# Fitting an antibody Fv to a DUF86 domain-containing protein

A surface that mixes nonpolar and charged side chains poses a chemical problem: a binder must cover the greasy parts without stripping water from charges it cannot compensate. The target here, a DUF86 domain-containing protein from unclassified Betaproteobacteria, presents such a site on its helices and neighboring loops. All structures and outcomes below are computed predictions, and none comes from an assay.

Target sequence: MPRRPEELLGDVLAAVAAIRAYTREGKRAFLHNPMARDAVIARILQIGEAVKAAQAGGLELERLAPEVPWPQIAGMRDVLSHQYWRTDPEIVWAVVEKDLKPLAAAIRRIRRRRQPT

Starting Fv: VH: DVQLQESGPSLVKPSQTLSLTCSVTGDSVTSGYGSWIRKFPGNRLEYMGYVYHKGLAFYNPSLKSRISITRDTSKNQYYLDLNSVTTEDTATYYCANAKLEYWGQGTLVTVSA VL: DIVLTQSPATLSVTPGNSVSLSCRASQSINRSLHWYQQKSHESPRLLIKYASESESGIPSRFRGRGRGTRFRLSINSVETEDFGMYFCQQSYNADFTFGGGTKLEIK

Predicted structure:
């Protein structure tokens, strides 16, 4: 069964929470832990897939939360499949440090607007 | 208010590298994505790509082997390098923010022998 | 690639009359379609975002509509300052693409 937009937004929040768990011991620990890096990258790509699927299902994320770079997030696999995986892990950390909190906040705001009463 | 301005050479010889700078005022380069767009003489617009952080970039597939977009947050600037140019790269080059809401004035670059 | 096809390529109009410009997408892009005006020697100016939302400071005679694959920009009572190029652009994916443009010129 295709997942509904509400379920896909929940998947994004779950992926953000997982990334935070994988990175709770800080930047230094993350940079020296290839398993954590691989897990974080996999969750970032899951976020991109969920965003892409939500857009395909008709959710107008760009209007609802214009502060988030939705086209770039949705295209994450296409943009980063060769570069990101072989690039300085500090770039992966920068995504974790700077981008996930605004994304989660935007998703929570969108979910509140879509819920009845 | 955000303002962007392109700078660089107006004439480049074939096979050389075209290098342009985008200077941003009114907001920090670290707060968003920096984009490059070009307009060819026939009024065709082409999105070239963007940069976010020092290694996260998207490049238009038609340019992927020749293009590099980078940034220097301490100077509030980002840069375009286009290698191995030909006369087909003659265009007006614009920088813009991620949503293409704010554009620079544009700079015409002619590639001529 | 999401291809945007604009028509007509050139539109001649007498000031005071109304016109409608077309943009068609090769696949559904929901409402992720934006309209720009570019006058001679100027950079592109965002007019309409997300198919129908006017950018701040844009005259009300500019109106956009559409969803999916078919979009239109209407200009009611064209003024002499409106002549120039009009482009549509999609932001549905990170590989932004532009339409080929419509030149609006005096009849």

Binder residues are marked HC (heavy chain) or LC (light chain), and unmarked residues belong to the target. Numbering is sequential along each chain and follows no antibody scheme. Each trial mutates the working design, the best so far, and is compared with it.

## Trial 1

HC F58->Y with LC S32->Y is predicted to bind far more weakly. In the starting design, HC F58 in CDR-H2 rests against V79, and LC S32 in CDR-L1 hydrogen-bonds to E62. One mutation adds a hydroxyl near a nonpolar contact, and the other puts a ring in place of a small donor. The variant has no reliable pose, and either could be responsible.

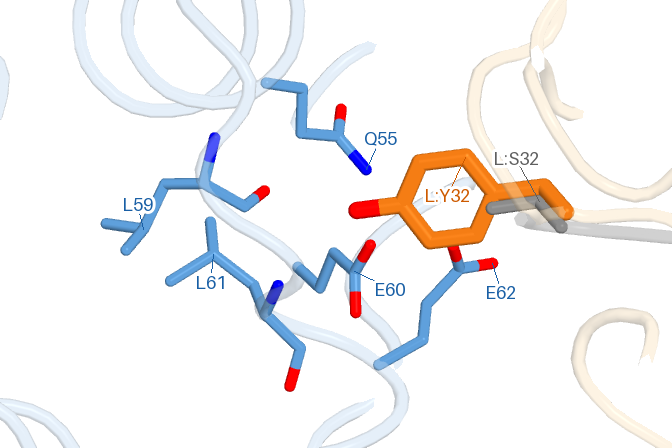
LC S32->Y, laid onto the earlier design's pose near Q55, E60 and E62, with the old side chain gray, the new one orange and target residues blue. The close-ups each come from a single predicted structure, whose polar contacts are dashed; the text follows the consensus of the predictions, so the two can differ.

## Trial 2

With HC G55->N alone, computed binding goes down sharply. This CDR-H2 glycine only grazes I91, and the variant cannot be placed with confidence. So light a contact explains little, but the loop may need glycine's backbone freedom or lack room for a side chain.

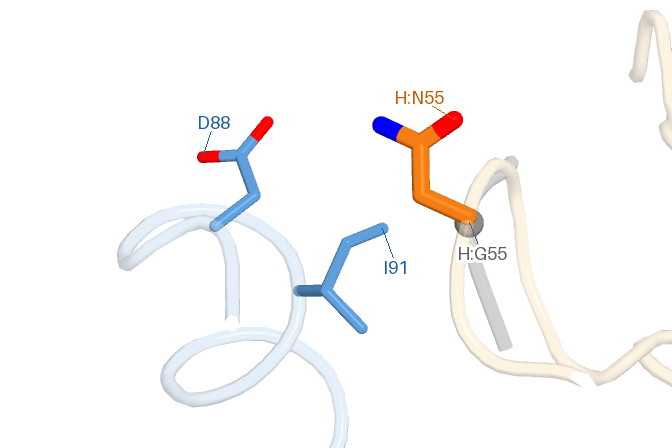
HC G55->N beside target D88 and I91.

## Trial 3

The pair HC H53->F and LC Y50->R greatly underperforms in silico. HC H53 in CDR-H2 lies against A94 and K98, and LC Y50 in CDR-L2 against E62 and R63. Phenylalanine lacks histidine's polar nitrogens, while arginine could be repelled by R63. Without a dependable pose, both remain conjectures.

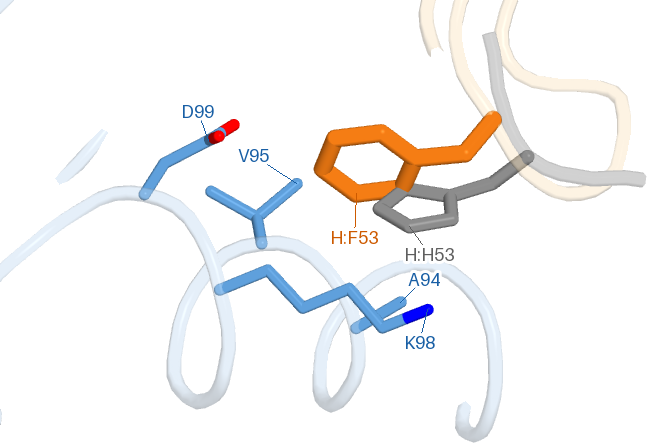
HC H53->F with target A94, V95, K98 and D99.

## Trial 4

Combining HC Y52->L and HC Y59->F, both in CDR-H2, gives a variant far inferior by the score. HC Y52 touches D99 and hydrogen-bonds to it, whereas HC Y59 has no lasting target contact. Leucine removes both ring and hydroxyl, a plausible but unisolated cause, and the pose becomes uncertain.

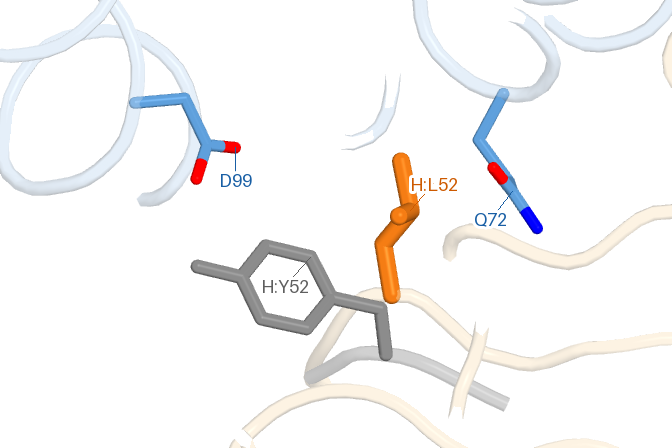
HC Y52->L near target Q72 and D99.

## Trial 5

HC Y52->F plus HC E101->Q is much less likely to bind, by the model. The ring survives, but the hydroxyl available to D99 does not. HC E101 in CDR-H3 loses its charge, although it has no regular target partner. No convincing complex emerges to tell these effects apart.

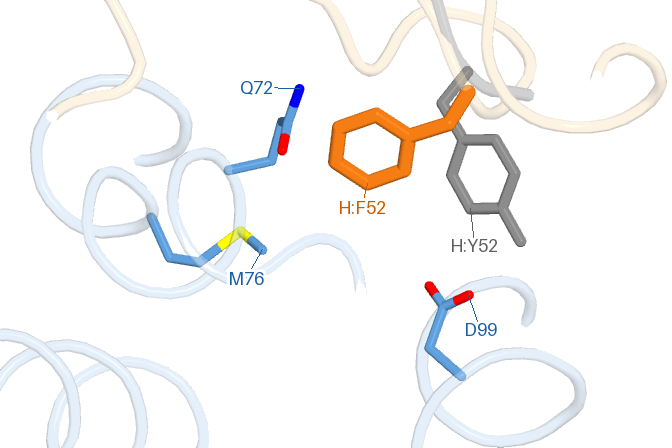
HC Y52->F with target Q72, M76 and D99.

## Trial 6

Computed binding drops steeply with HC Y33->W and LC S32->G. HC Y33 in CDR-H1 sits against P69 and Q72, where tryptophan may be too bulky. Glycine removes the LC S32 hydroxyl that bonds to E62. The variant finds no trustworthy pose, so the starting design remains the working design.

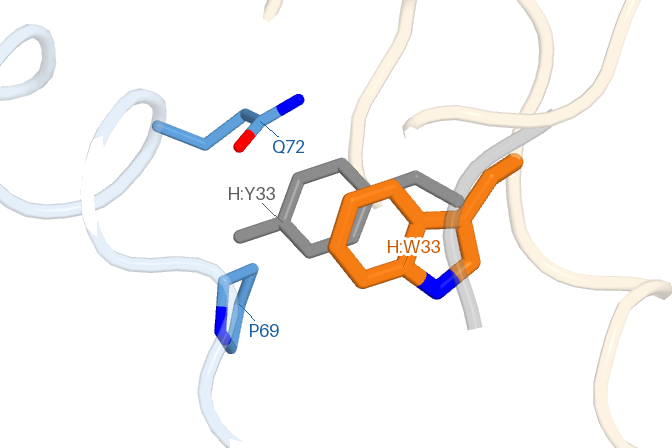
HC Y33->W beside target P69 and Q72.

## Trial 7

The single mutation HC Y52->W is predicted to bind more tightly. Tyrosine engages only D99. Tryptophan gives up that hydrogen bond but spreads across Q72, I73, M76 and D99. Covering the nonpolar I73 and M76 probably outweighs the loss. This variant becomes the working design.

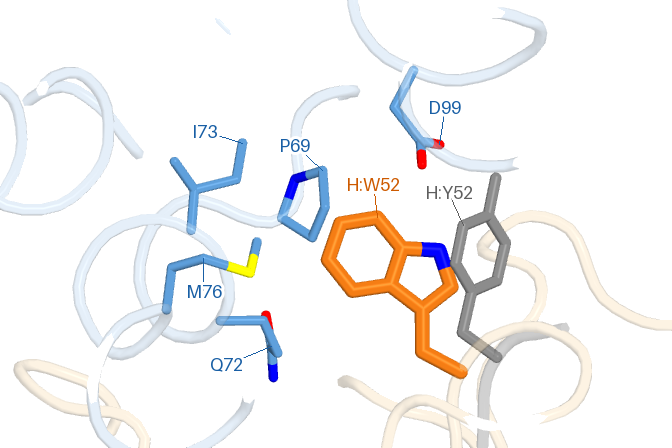
HC Y52->W among target Q72, I73, M76 and D99.

## Trial 8

HC W52->F together with LC A94->I is far inferior by the score. The first shrinks the ring covering I73 and M76. The second enlarges a CDR-L3 residue that just brushes P71 and Q72. The binding mode is unresolved, and neither mutation can be blamed alone.

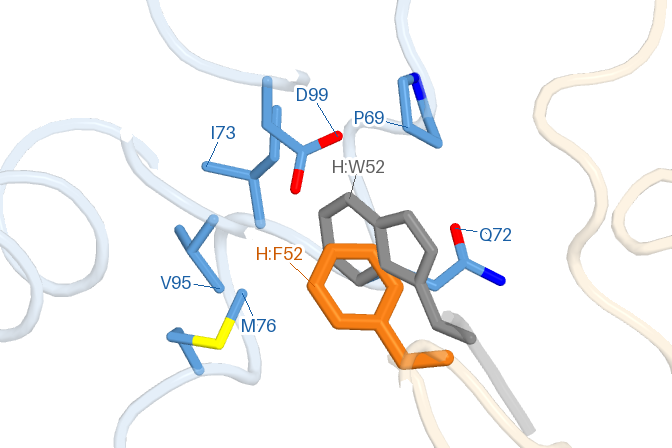
HC W52->F near target Q72, I73, M76 and D99.

## Trial 9

Pairing HC W52->F with HC H53->Y makes binding far less likely, by the model. In the working design, HC H53 touches K98 and D99 and hydrogen-bonds to the latter. Changing both neighboring rings may disrupt the loop's hold around D99, though there is no firm pose to inspect.

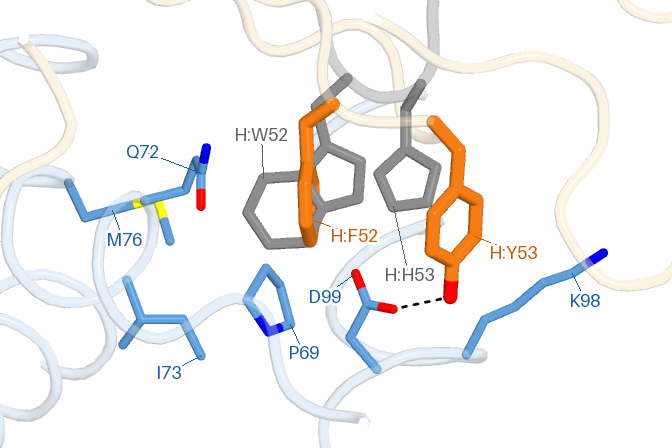
HC W52->F and HC H53->Y with target I73, M76, K98 and D99.

## Trial 10

HC H53->Y with LC A94->I underperforms in silico. The tyrosine lies against A94 and K98 but loses histidine's hydrogen bond to D99. LC I94 presses on Q72 and G75, while HC W52 loses contact with Q72. The new packing apparently fails to repay these losses.

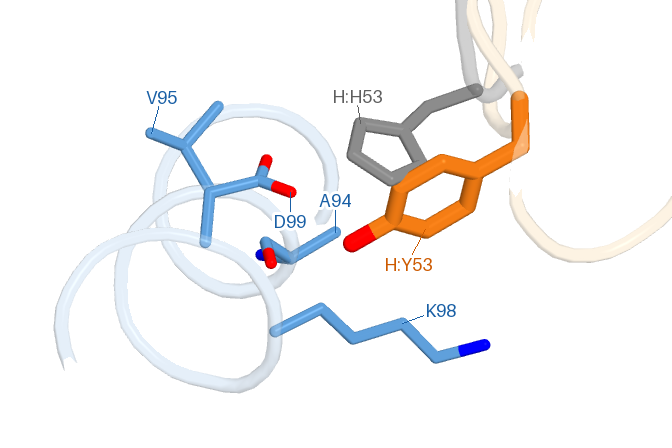
HC H53->Y beside target A94, K98 and D99.

## Trial 11

After HC Y33->H and LC E53->Q, computed binding is about unchanged. Histidine keeps the P69 contact but loses Q72. In CDR-L2, neutral glutamine turns the salt bridge with R63 into a glancing touch. Neither lost interaction seems essential, and neither mutation is kept.

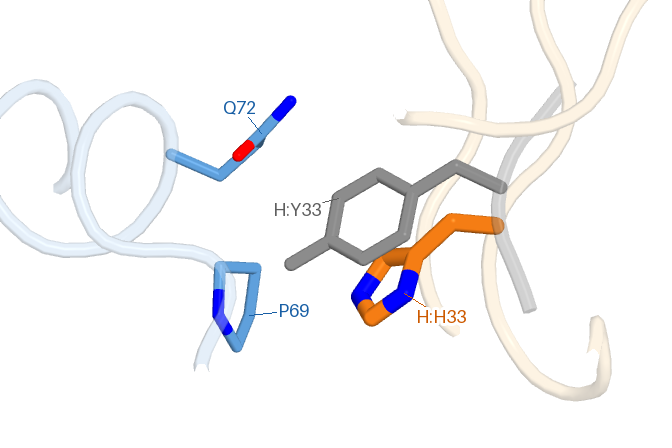
HC Y33->H with target P69 and Q72.

## Trial 12

A variant carrying HC H53->F and LC N93->R is predicted to bind much more weakly. Phenylalanine cannot supply histidine's side-chain hydrogen bond to D99. Arginine adds length and charge in CDR-L3, where asparagine hardly reaches P71. The pose is unreliable, as in trial 3, which casts suspicion on the shared HC F53 without isolating it.

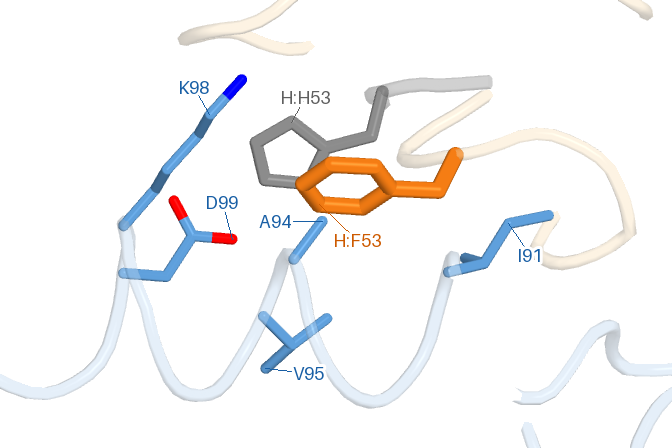
HC H53->F near target A94, K98 and D99.

## Trial 13

HC Y50->N and LC Y92->S together underperform badly in silico. HC Y50 in CDR-H2 leans on Q72. LC Y92 in CDR-L3 meets Q55 and hydrogen-bonds to the backbone of A56. Two small polar replacements probably cover too little surface, and no credible pose results.

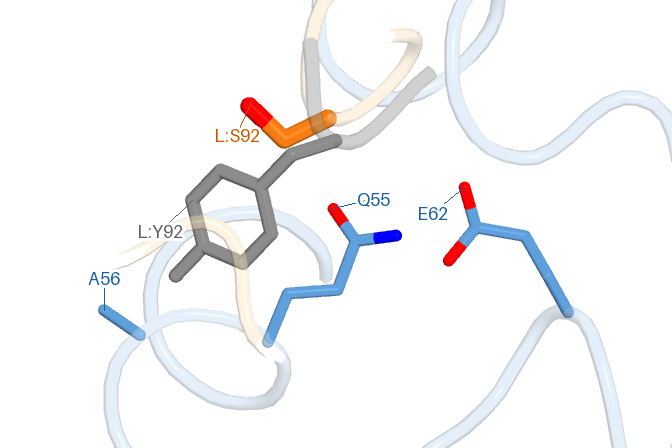
LC Y92->S with target Q55, A56 and E62.

## Trial 14

On its own, LC A94->I is inferior by the score. Alanine skims P71 and Q72, whereas isoleucine contacts P71, Q72 and G75. The added contact does not explain the decline, but it shows that more packing need not help. The design from trial 7 stands.

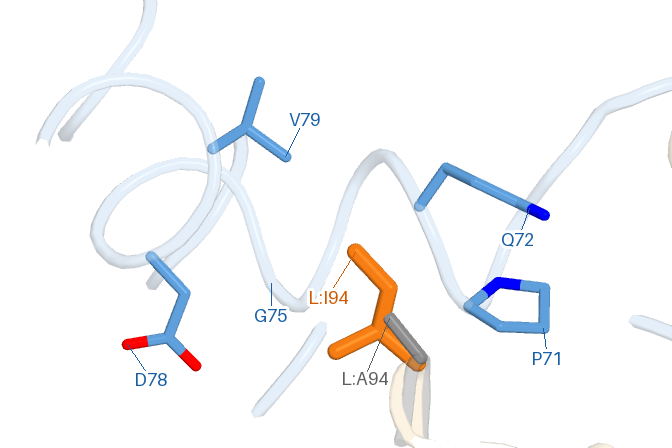
LC A94->I beside target P71, Q72 and G75.

## Trial 15

With HC W52->F and HC K54->G, computed binding goes up. Phenylalanine retains tryptophan's contacts with Q72, I73, M76 and D99. HC K54 has no stable target contact, but the glycine replacing it hydrogen-bonds to D99 through its backbone. HC H53 also switches to a backbone bond with D99.

Elsewhere, HC F58 gains contact with V79, and the HC A98 backbone bonds to Q72. LC N30 loses its bond to the Q55 backbone, and LC R31 leaves E60.

HC F52 accompanies large predicted losses in trials 5, 8 and 9, all with lysine at HC position 54. Glycine may let CDR-H2 turn its backbone NH groups toward the carboxylate, although it is never tested alone. Both mutations enter the working design.

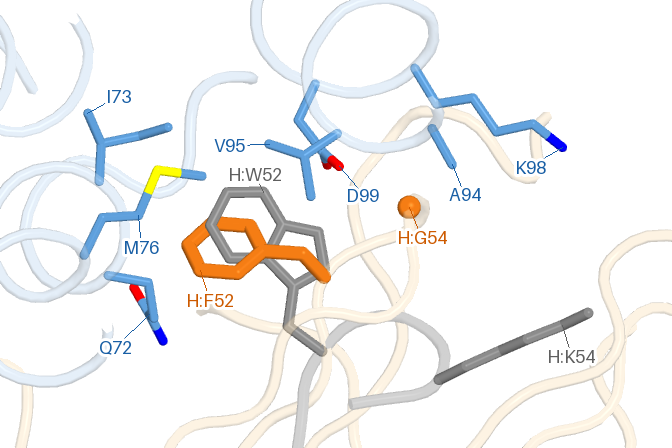
HC W52->F and HC K54->G with target Q72, I73, M76 and D99.

## Trial 16

HC H53->K with HC L56->M performs about equally in silico. Lysine preserves the K98 contact and the backbone bond to D99, which needs no particular side chain. In the same loop, methionine adds M76 and V95 to leucine's contacts with V79 and L80. With no net gain, the working design stays.

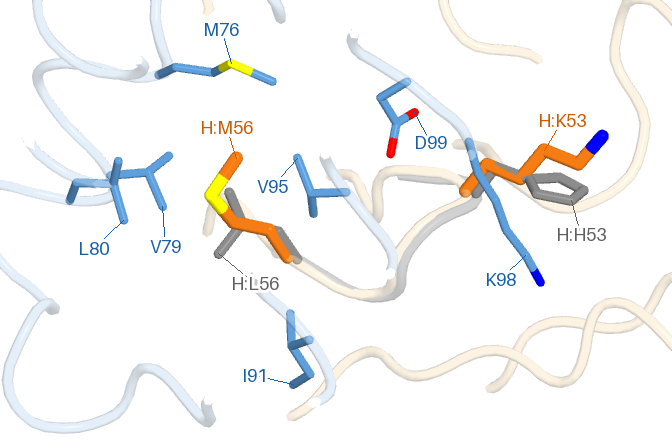
HC H53->K and HC L56->M among target M76, V79, L80, V95, K98 and D99.

## Trial 17

The combination of HC E101->D and LC A94->I is superior by the score. Neither acid at HC position 101 holds a steady target contact. LC I94 settles against Q72 and G75, which alanine only skims along with P71, and LC Y50 loses a hydrogen bond to E62.

Isoleucine alone lowers computed binding in trial 14, so the remodeled CDR-H2 or the shorter acid may change its fit. The contacts do not reveal which. Both mutations are kept.

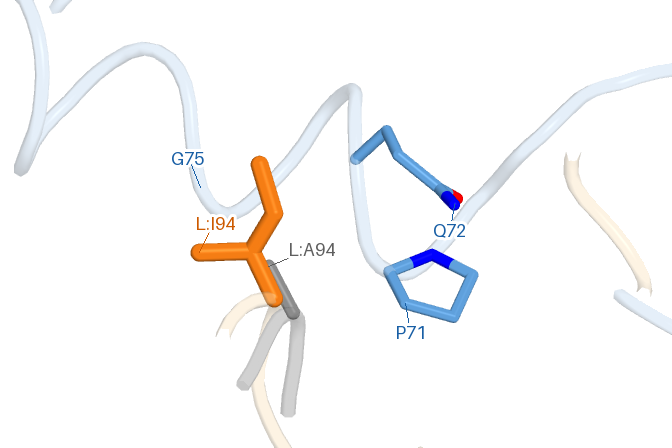
LC A94->I with target P71, Q72 and G75.

## The resulting design

The best design overall comes from trial 17 and carries HC Y52->F, HC K54->G, HC E101->D and LC A94->I. It is predicted to bind far more tightly than the starting Fv, with a confidently modeled interface.

Final Fv: VH: DVQLQESGPSLVKPSQTLSLTCSVTGDSVTSGYGSWIRKFPGNRLEYMGYVFHGGLAFYNPSLKSRISITRDTSKNQYYLDLNSVTTEDTATYYCANAKLDYWGQGTLVTVSA VL: DIVLTQSPATLSVTPGNSVSLSCRASQSINRSLHWYQQKSHESPRLLIKYASESESGIPSRFRGRGRGTRFRLSINSVETEDFGMYFCQQSYNIDFTFGGGTKLEIK

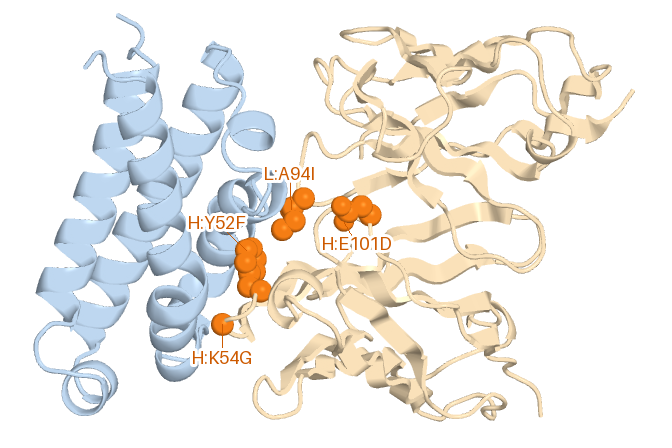
The whole final complex, with the target pale blue, the binder pale orange and side chains that differ from the start as orange spheres.

## What this target wants from a binder

The predictions favor an interface led by CDR-H2. An aromatic ring at HC position 52 covers Q72, I73 and M76, either as tryptophan or as phenylalanine paired with HC G54. The backbones of HC H53 and HC G54 satisfy D99, while nonpolar HC L56 and HC F58 cover V79, with the leucine also reaching L80.

Around this core, HC Y50 meets Q72, and HC A98 and HC K99 hydrogen-bond to Q72 and the P66 backbone, respectively. Framework HC T73 bonds to K98, although HC R71 places a like charge nearby. LC Y50 rests on E62 and LC F96 on P71. Isoleucine at LC position 94 is favored only in the final context, alongside HC D101.

The predictions argue against replacing HC G55 with asparagine and, less directly, against phenylalanine or tyrosine at HC position 53. Changing LC S32 or shrinking HC Y50 and LC Y92 also calls for caution, though that evidence comes only from paired mutations.